# Reading a minibinder's interface with a DUF1440 protein

The surface this binder covers is mostly helical, with a stretch of hydrophobic side chains beside a polar region rich in arginine. It belongs to a DUF1440 domain-containing protein from Bacteroidota, and the sequence shown may be just one domain. The binder has 89 residues and three helices.

Target sequence: MAASASDDFAHALISGLSGSVVLTLVHQAARQATPDAPRMDILGMRGLRKILSAADAPQPDHKTAYNITMAGDLLVNGLYYSLVGTGSDAWLRGAALGVAAGVGGVLLPGPMGLGNGPSNRTPQTQLMTVAWYTLGGLAAAGMSRLWSRLGKQ

Starting binder: MSKKKKKLALILFIVSVIAYFLIDNDSTHDYEEAEKRVSKKYFPGKPVDFVDDNFDEYTPEVFKEYDDPTDFPKMAPLFLALVALLLLL

The two are predicted to dock like this:
Amino acid sequence: MAASASDDFAHALISGLSGSVVLTLVHQAARQATPDAPRMDILGMRGLRKILSAADAPQPDHKTAYNITMAGDLLVNGLYYSLVGTGSDAWLRGAALGVAAGVGGVLLPGPMGLGNGPSNRTPQTQLMTVAWYTLGGLAAAGMSRLWSRLGKQ
Amino acid sequence: MSKKKKKLALILFIVSVIAYFLIDNDSTHDYEEAEKRVSKKYFPGKPVDFVDDNFDEYTPEVFKEYDDPTDFPKMAPLFLALVALLLLL
Repeated sequence: MAASASDDFAHALISGLSGSVVLTLVHQAARQATPDAPRMDILGMRGLRKILSAADAPQPDHKTAYNITMAGDLLVNGLYYSLVGTGSDAWLRGAALGVAAGVGGVLLPGPMGLGNGPSNRTPQTQLMTVAWYTLGGLAAAGMSRLWSRLGKQ
Repeated sequence: MSKKKKKLALILFIVSVIAYFLIDNDSTHDYEEAEKRVSKKYFPGKPVDFVDDNFDEYTPEVFKEYDDPTDFPKMAPLFLALVALLLLL
């Protein structure tokens, strides 16, 4: 037990947030380069609208909905990637978390009623979805391991 | 790491996040405008949100109408946020 619980929490959270930011950067960069790039932001917008409709809440305008969606994506993905933890197994955890999220991002939107197109309309879109989430997971793992190395110096 | 560097990193992160959400991103409208064009083109008697309500069926058509976004300004604050997180190490 090399650190306090609050130090471990910050270590994991900052690592997870780093993964989430990398994921978002890669998604935004890819859509500049190719029309096949996944649009997980569209799926997030649909998810928000569906939740609000189910709750009988008013629908926000597009800009408000987008900002809520992006804030939620950054936070939720950051908390998810924080599961890389602080130990030596962070690389394995990051790869597993990333692949699971990417595969889920391809397979789950259809059954959830959000549509398949934004994440799996072409094989390239499917591959990019898995790849970008995996990069996010690996970025979170890398930050976790880098934190451990620098914190011991 | 000095407390001054850590404080500067936190300030950079906060400012970068605020800037990200304040930048008016033309690409936030690109998909919605493509939906409107598809709706007008194929369903002129229907509400503008008809395509969004049936998105599985029309997503390929929407992506054919989609213009490439110009959201490079929005990527800069995301990159700075990442730099700030690295500086917290």

All structures and binding changes here come from computation, with nothing measured in the lab. Each mutant is made from, and compared with, the best design so far, called the incumbent. Residues are the binder's unless marked as the target's.

## Y31->F, F63->I and L78->R

Q: What happens with one mutation in each helix: Y31->F, F63->I and L78->R?

A: Predicted affinity is far lower, and the binder cannot be placed reliably. In the starting design, Y31 rests on target I42, F63 on target R39 and R121, and L78 on target T24 and L25. Putting a charge into that last, largely nonpolar contact may be costly, though any of the mutations could contribute.

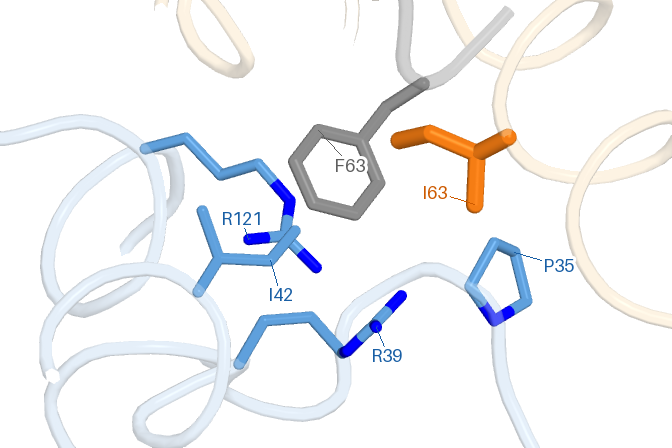
F63->I near target P35, R39, I42 and R121, with the old side chain gray, the new one orange and target residues blue. Only one of the repeated predictions is pictured each time, with dashes for its possible hydrogen bonds; a bond that most other predictions lack is treated as absent in the text.

## I23->R and L89->F

Q: How does the binder fare with I23->R in helix 1 and L89->F at its C-terminus?

A: The calculation disfavors the pair, and gives no dependable pose. I23 has no consistent target contact, while L89 nestles against target M143, L146, W147 and L150. A rigid ring may fit that patch poorly, or the arginine may disturb helix 1.

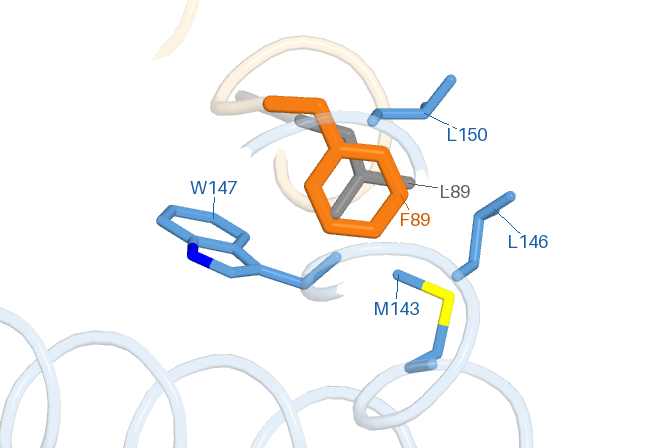
L89->F beside target M143, L146, W147 and L150.

## D52->Q and L89->V

Q: And if D52->Q in helix 2 accompanies L89->V?

A: This mutant is predicted to bind more tightly and becomes the incumbent. V89 reaches the same hydrophobic patch as leucine, so a smaller side chain seems sufficient. Position 52 only grazes the target before and after, while E32 trades contact with target H62 for a salt bridge to target R49. Neither mutation can take the credit alone.

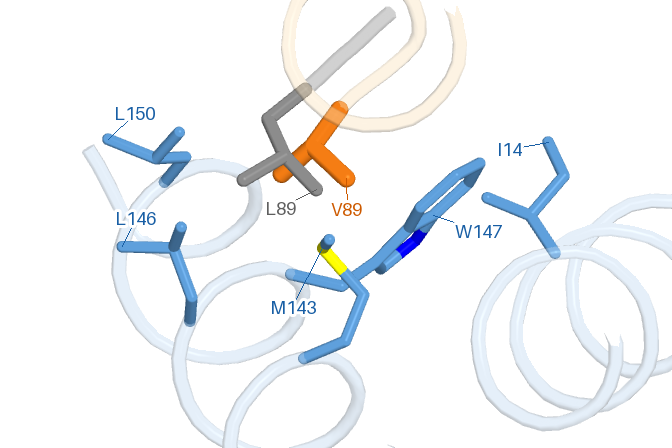
L89->V with target I14, M143, L146, W147 and L150.

## F21->W, Y31->V and D71->E

Q: What follows from F21->W and Y31->V in helix 1, plus D71->E in a loop?

A: The mutant comes out far behind in the prediction, with its placement uncertain. In the incumbent, F21 lies against target N67, M70, A71 and L74, where tryptophan may be too bulky. Valine cannot make Y31's hydrogen bond to target R46. D71 pairs with target R31 but is also near target D41, so lengthening it could upset that balance of charges.

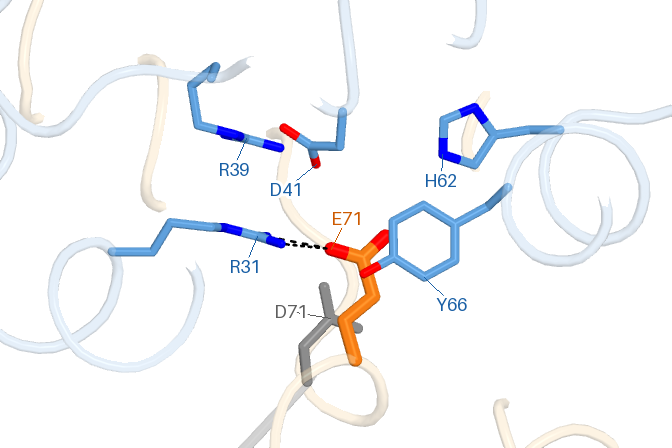
D71->E among target R31, R39, D41, H62 and Y66.

## L82->M and L85->I

Q: Does it matter if helix 3 takes L82->M and L85->I?

A: Yes, predicted affinity is much lower. M82 still meets target S18 but exchanges target V22 for V21. L85 fits against target I14, L17 and S18, whereas I85 only brushes the surface. Both replacements are hydrophobic, which suggests that shape matters here as well.

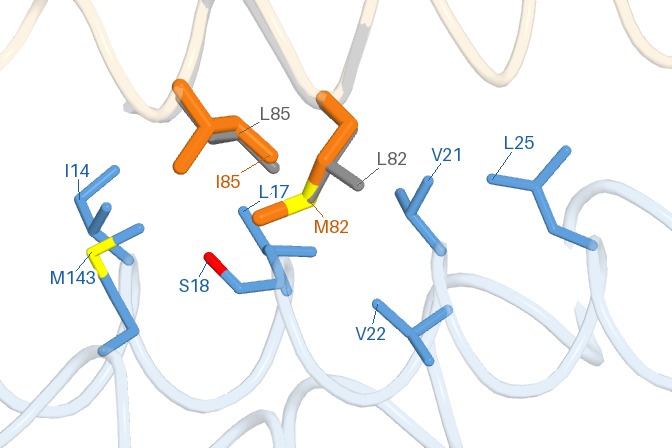
L85->I and L82->M with target I14, L17, S18, V21, V22, L25 and M143.

## E35->D, F72->E and L82->A

Q: What about E35->D in helix 1, with F72->E and L82->A in helix 3?

A: These mutations are expected to reduce affinity sharply, and no trustworthy complex emerges. The shorter aspartate may not sustain E35's salt bridge with target R46. Glutamate replaces a ring that leans on target Q32, and alanine probably leaves a gap where L82 covers target S18 and V22.

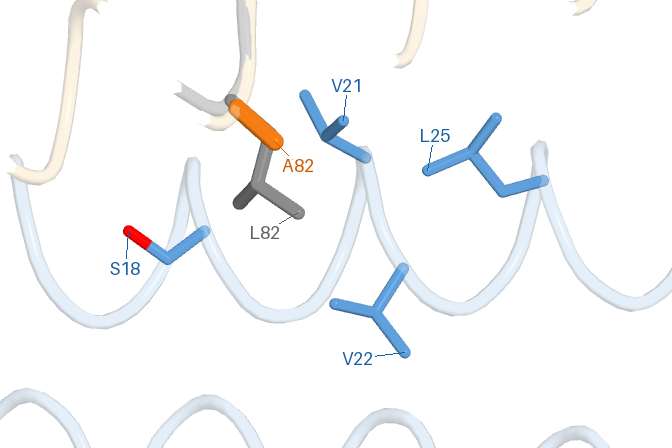
L82->A facing target S18, V21, V22 and L25.

## Q52->E, L78->I and L85->T

Q: How do Q52->E in helix 2 and L78->I and L85->T in helix 3 compare with the incumbent?

A: They are strongly disfavored by the calculation, which leaves the pose unresolved. Q52 hardly reaches target R49, but L78 covers target V21, T24 and L25, and L85 covers target I14, L17 and S18. Isoleucine and threonine branch next to the backbone, so they may suit the helix less well and fill these sites differently.

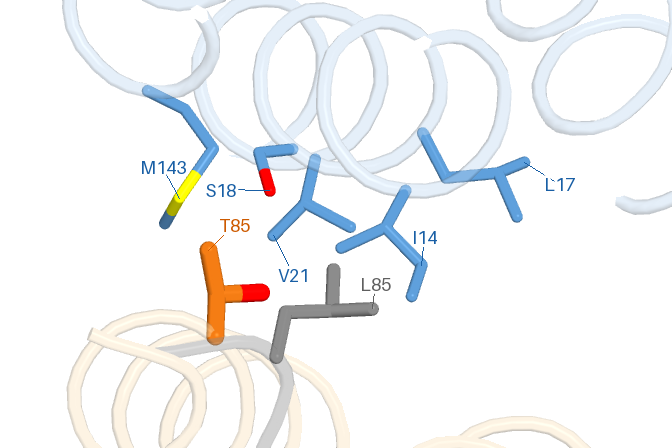
L85->T near target I14, L17, S18, V21 and M143.

## D30->N and Y31->F

Q: What do the helix 1 neighbors D30->N and Y31->F do?

A: Predicted affinity is essentially unchanged, and the incumbent stays. Position 30 loses contact with target H62, as does F63 with target R39. F31 gives up the hydrogen bond to target R46, but keeps target I42 and adds target M45. The hydroxyl therefore looks dispensable, which points to F63->I or L78->R as the trouble in the first mutant.

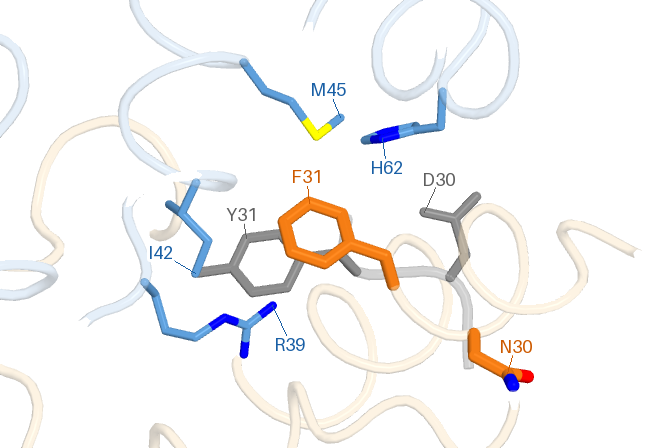
Y31->F and D30->N with target R39, I42, M45 and H62, the old binder overlaid on the new pose.

## T28->E, E32->Y and F55->Q

Q: Where do T28->E and E32->Y in helix 1, with F55->Q in helix 2, leave the design?

A: It comes out ahead in the prediction, and this is the new incumbent. T28 has no lasting contact in the previous incumbent, but E28 forms salt bridges with target R31 and R39, hydrogen-bonds to target H62 and lies against target Y66. The arginines plausibly outweigh repulsion from nearby target D41. Y32 rests on target H62 in place of the salt bridge to target R49, and Q55 leaves target R46 to skim target I42.

The binder also shifts, with D24 gaining hydrogen bonds to target Q28 and Y66. E28 is an appealing explanation, but it is not tested alone.

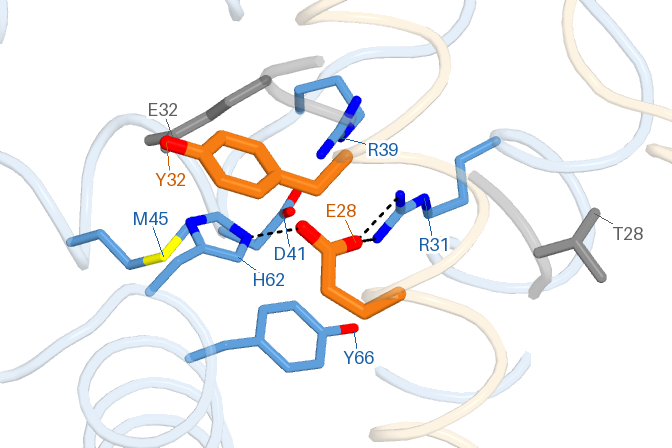
T28->E and E32->Y with target R31, R39, D41, M45, H62 and Y66, the old binder overlaid on the new pose.

## Y20->R, D56->E and L82->F

Q: What is the effect of Y20->R, D56->E and L82->F, one in each helix?

A: The binder is predicted to bind far more weakly. Y20 touches target T24 and hydrogen-bonds to target Q28, whereas R20 makes only glancing contacts. Position 56 moves from target R121 to G115, and F82 adds target M143 to leucine's contacts. The pose shifts and D24 loses its hydrogen bonds, perhaps because Y20 no longer anchors helix 1.

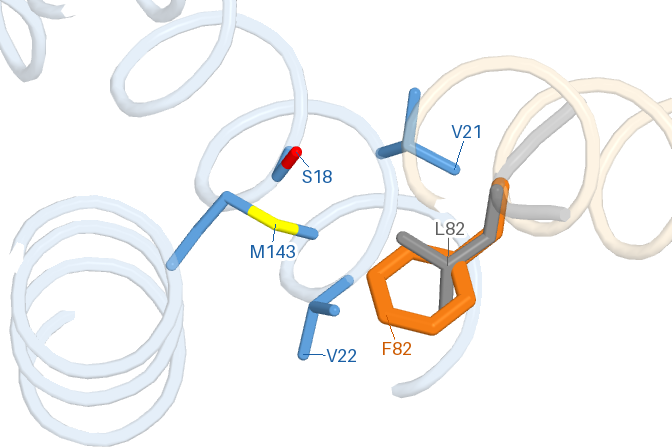
L82->F beside target S18, V21, V22 and M143.

## Q52->M and L82->F

Q: And when L82->F is paired with Q52->M instead?

A: Predicted affinity is lower than the incumbent's. M52 loses glutamine's faint contact with target R46. F82 again reaches target M143, but in helix 1, D24 loses its hydrogen bond to target Q28 and N25 its bond to the backbone of target K63. The larger ring may gain a local contact at the expense of the overall fit.

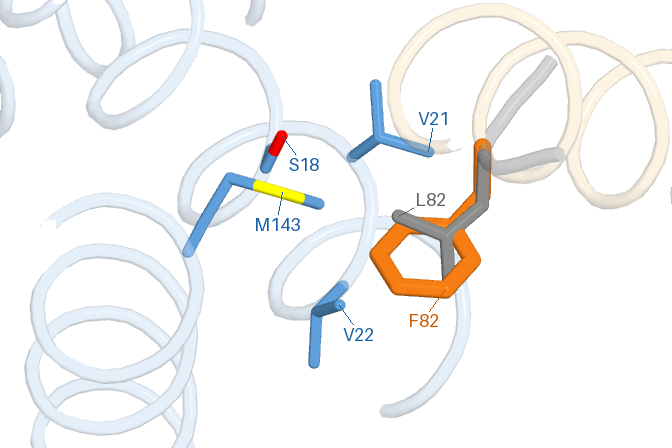
L82->F, here in the Q52->M mutant, with target S18, V21, V22 and M143.

## D24->E and F72->M

Q: How does the calculation treat D24->E in helix 1 with F72->M in helix 3?

A: It disfavors them. E24 keeps the hydrogen bonds to target Q28 and Y66 and adds a salt bridge to target R31. However, N25 loses its hold on target K63 and N67, and M72 lacks the phenylalanine's contacts with target A29 and Q32. Those losses may outweigh the new charge pair.

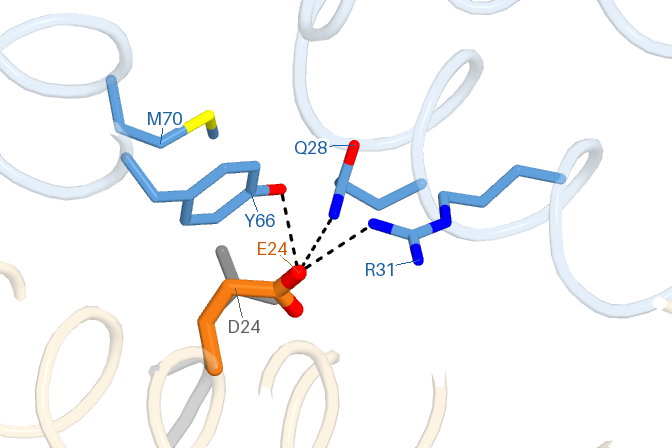
D24->E with target Q28, R31, Y66 and M70.

## F63->Q and L78->I

Q: What comes of F63->Q in helix 2 together with L78->I in helix 3?

A: A large drop in affinity is expected. F63 spreads across target Q32, A33, T34 and P35. Q63 retains only target P35 and adds a hydrogen bond to the backbone of target R31, probably a poor exchange for a broad ring. I78 keeps leucine's partners, though it could still contribute, and N25 loses contacts with target K63 and N67.

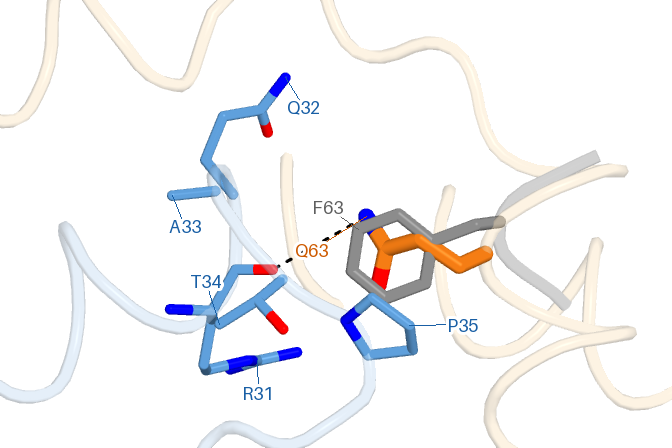
F63->Q along target R31, Q32, A33, T34 and P35.

## E28->P and F79->Y

Q: How does a mutant with E28->P in helix 1 and F79->Y in helix 3 perform?

A: It is predicted to bind more weakly. P28 still touches target Y66, but loses the salt bridges to target R31 and R39 and the hydrogen bond to target H62. Position 79 meets target L25 either way, and the pose shifts. This fits a role for E28's charge, although proline may also distort the helix.

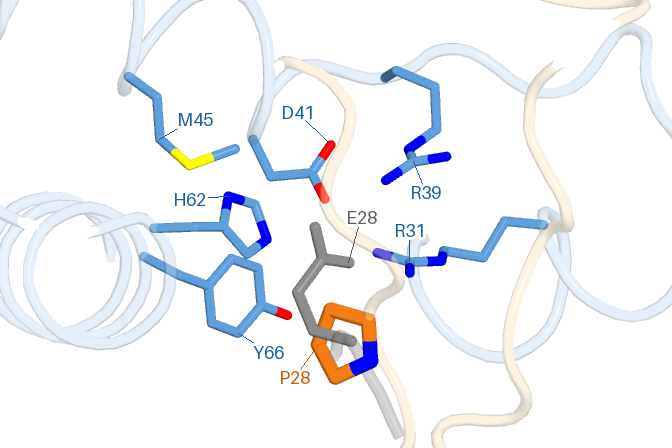
E28->P among target R31, R39, D41, M45, H62 and Y66.

## D49->N and D56->R

Q: What if helix 2 exchanges two acids, through D49->N and D56->R?

A: The mutant falls behind in the prediction. Position 49 makes no regular contact in either form. D56 lies against target R121, whereas R56 only skirts target N116 and R121. Repulsion between arginines might explain the shifted pose, in which D24 loses its hydrogen bonds. Yet the earlier E56 mutant also shifts, so length could matter too.

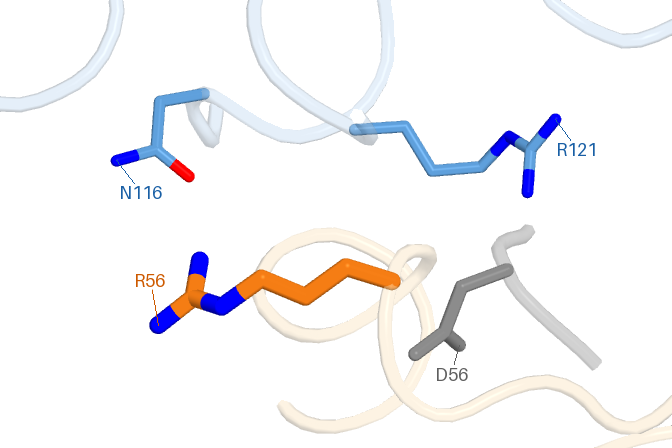
D56->R near target N116 and R121.

## F21->L and A76->I

Q: What is the result of F21->L in helix 1 and A76->I in helix 3?

A: The pair is expected to enhance affinity, and the mutant takes over as incumbent. L21 meets target M70 and A71 just as phenylalanine does, and position 76 has no persistent target contact before or after. Nearby, Y20 replaces V17 against target L74, and D53 gains a backbone hydrogen bond to target R46. The smaller leucine may let helix 1 settle, but the contacts do not clearly explain the gain.

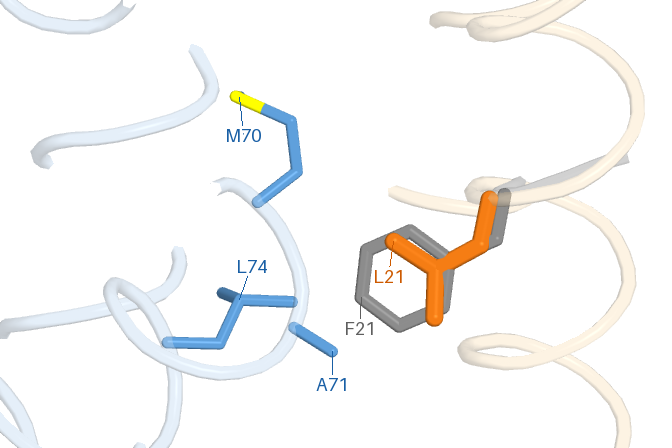
F21->L with target M70, A71 and L74.

## Y20->F and A34->L

Q: How do Y20->F and A34->L, both in helix 1, affect binding?

A: Predicted affinity is far lower. Without its hydroxyl, F20 cannot hydrogen-bond to target Q28, and it leaves target T24 and L74 for M70. The binder shifts, and D24 and N25 lose hydrogen bonds too. Position 34 has no stable target contact either way, making the tyrosine's loss the likelier cause.

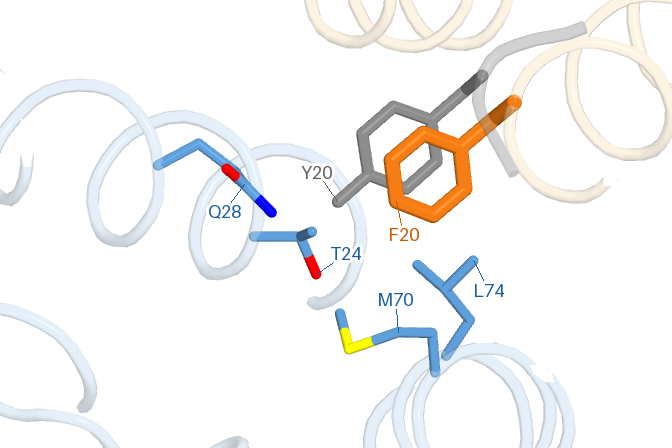
Y20->F with target T24, Q28, M70 and L74.

## What this target wants from a binder

The best design carries F21->L, T28->E, E32->Y, D52->Q, F55->Q, A76->I and L89->V. It is predicted to bind far more tightly than the start, with a confidently modelled interface.

Final binder: MSKKKKKLALILFIVSVIAYLLIDNDSEHDYYEAEKRVSKKYFPGKPVDFVQDNQDEYTPEVFKEYDDPTDFPKMIPLFLALVALLLLV

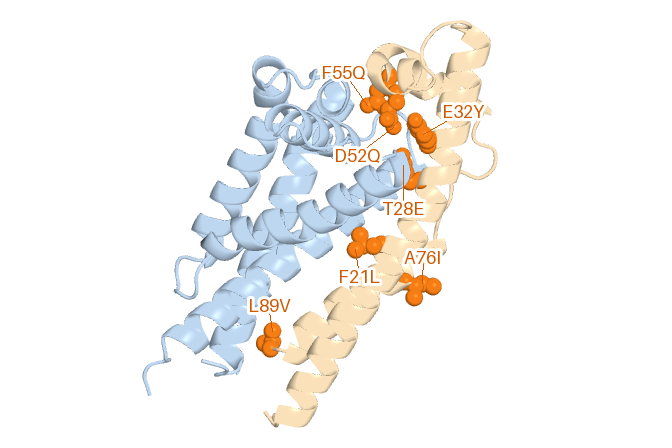
The final complex, with the target pale blue, the binder pale orange and side chains that differ from the start as orange spheres.

On helix 1, the predictions favor a polar network: Y20 and D24 hydrogen-bonding to target Q28, N25 engaging target K63 and N67, and E28 pairing with target R31 and R39. Beside it, leucine at 21 suits target M70 and A71. On helix 2, they favor an aromatic ring at 63 across target residues 32 to 35, and retaining aspartate at 56.

Along helix 3, the predictions favor F72 and leucines at 78, 82 and 85 against the target's largely hydrophobic helix, followed by a compact valine at 89 on the patch around target W147. They disfavor mutants that reshape those leucines, even conservatively, or that replace Y20, put proline at 28 or put arginine at 56. Because every mutation is tested alongside others, these preferences remain inferences.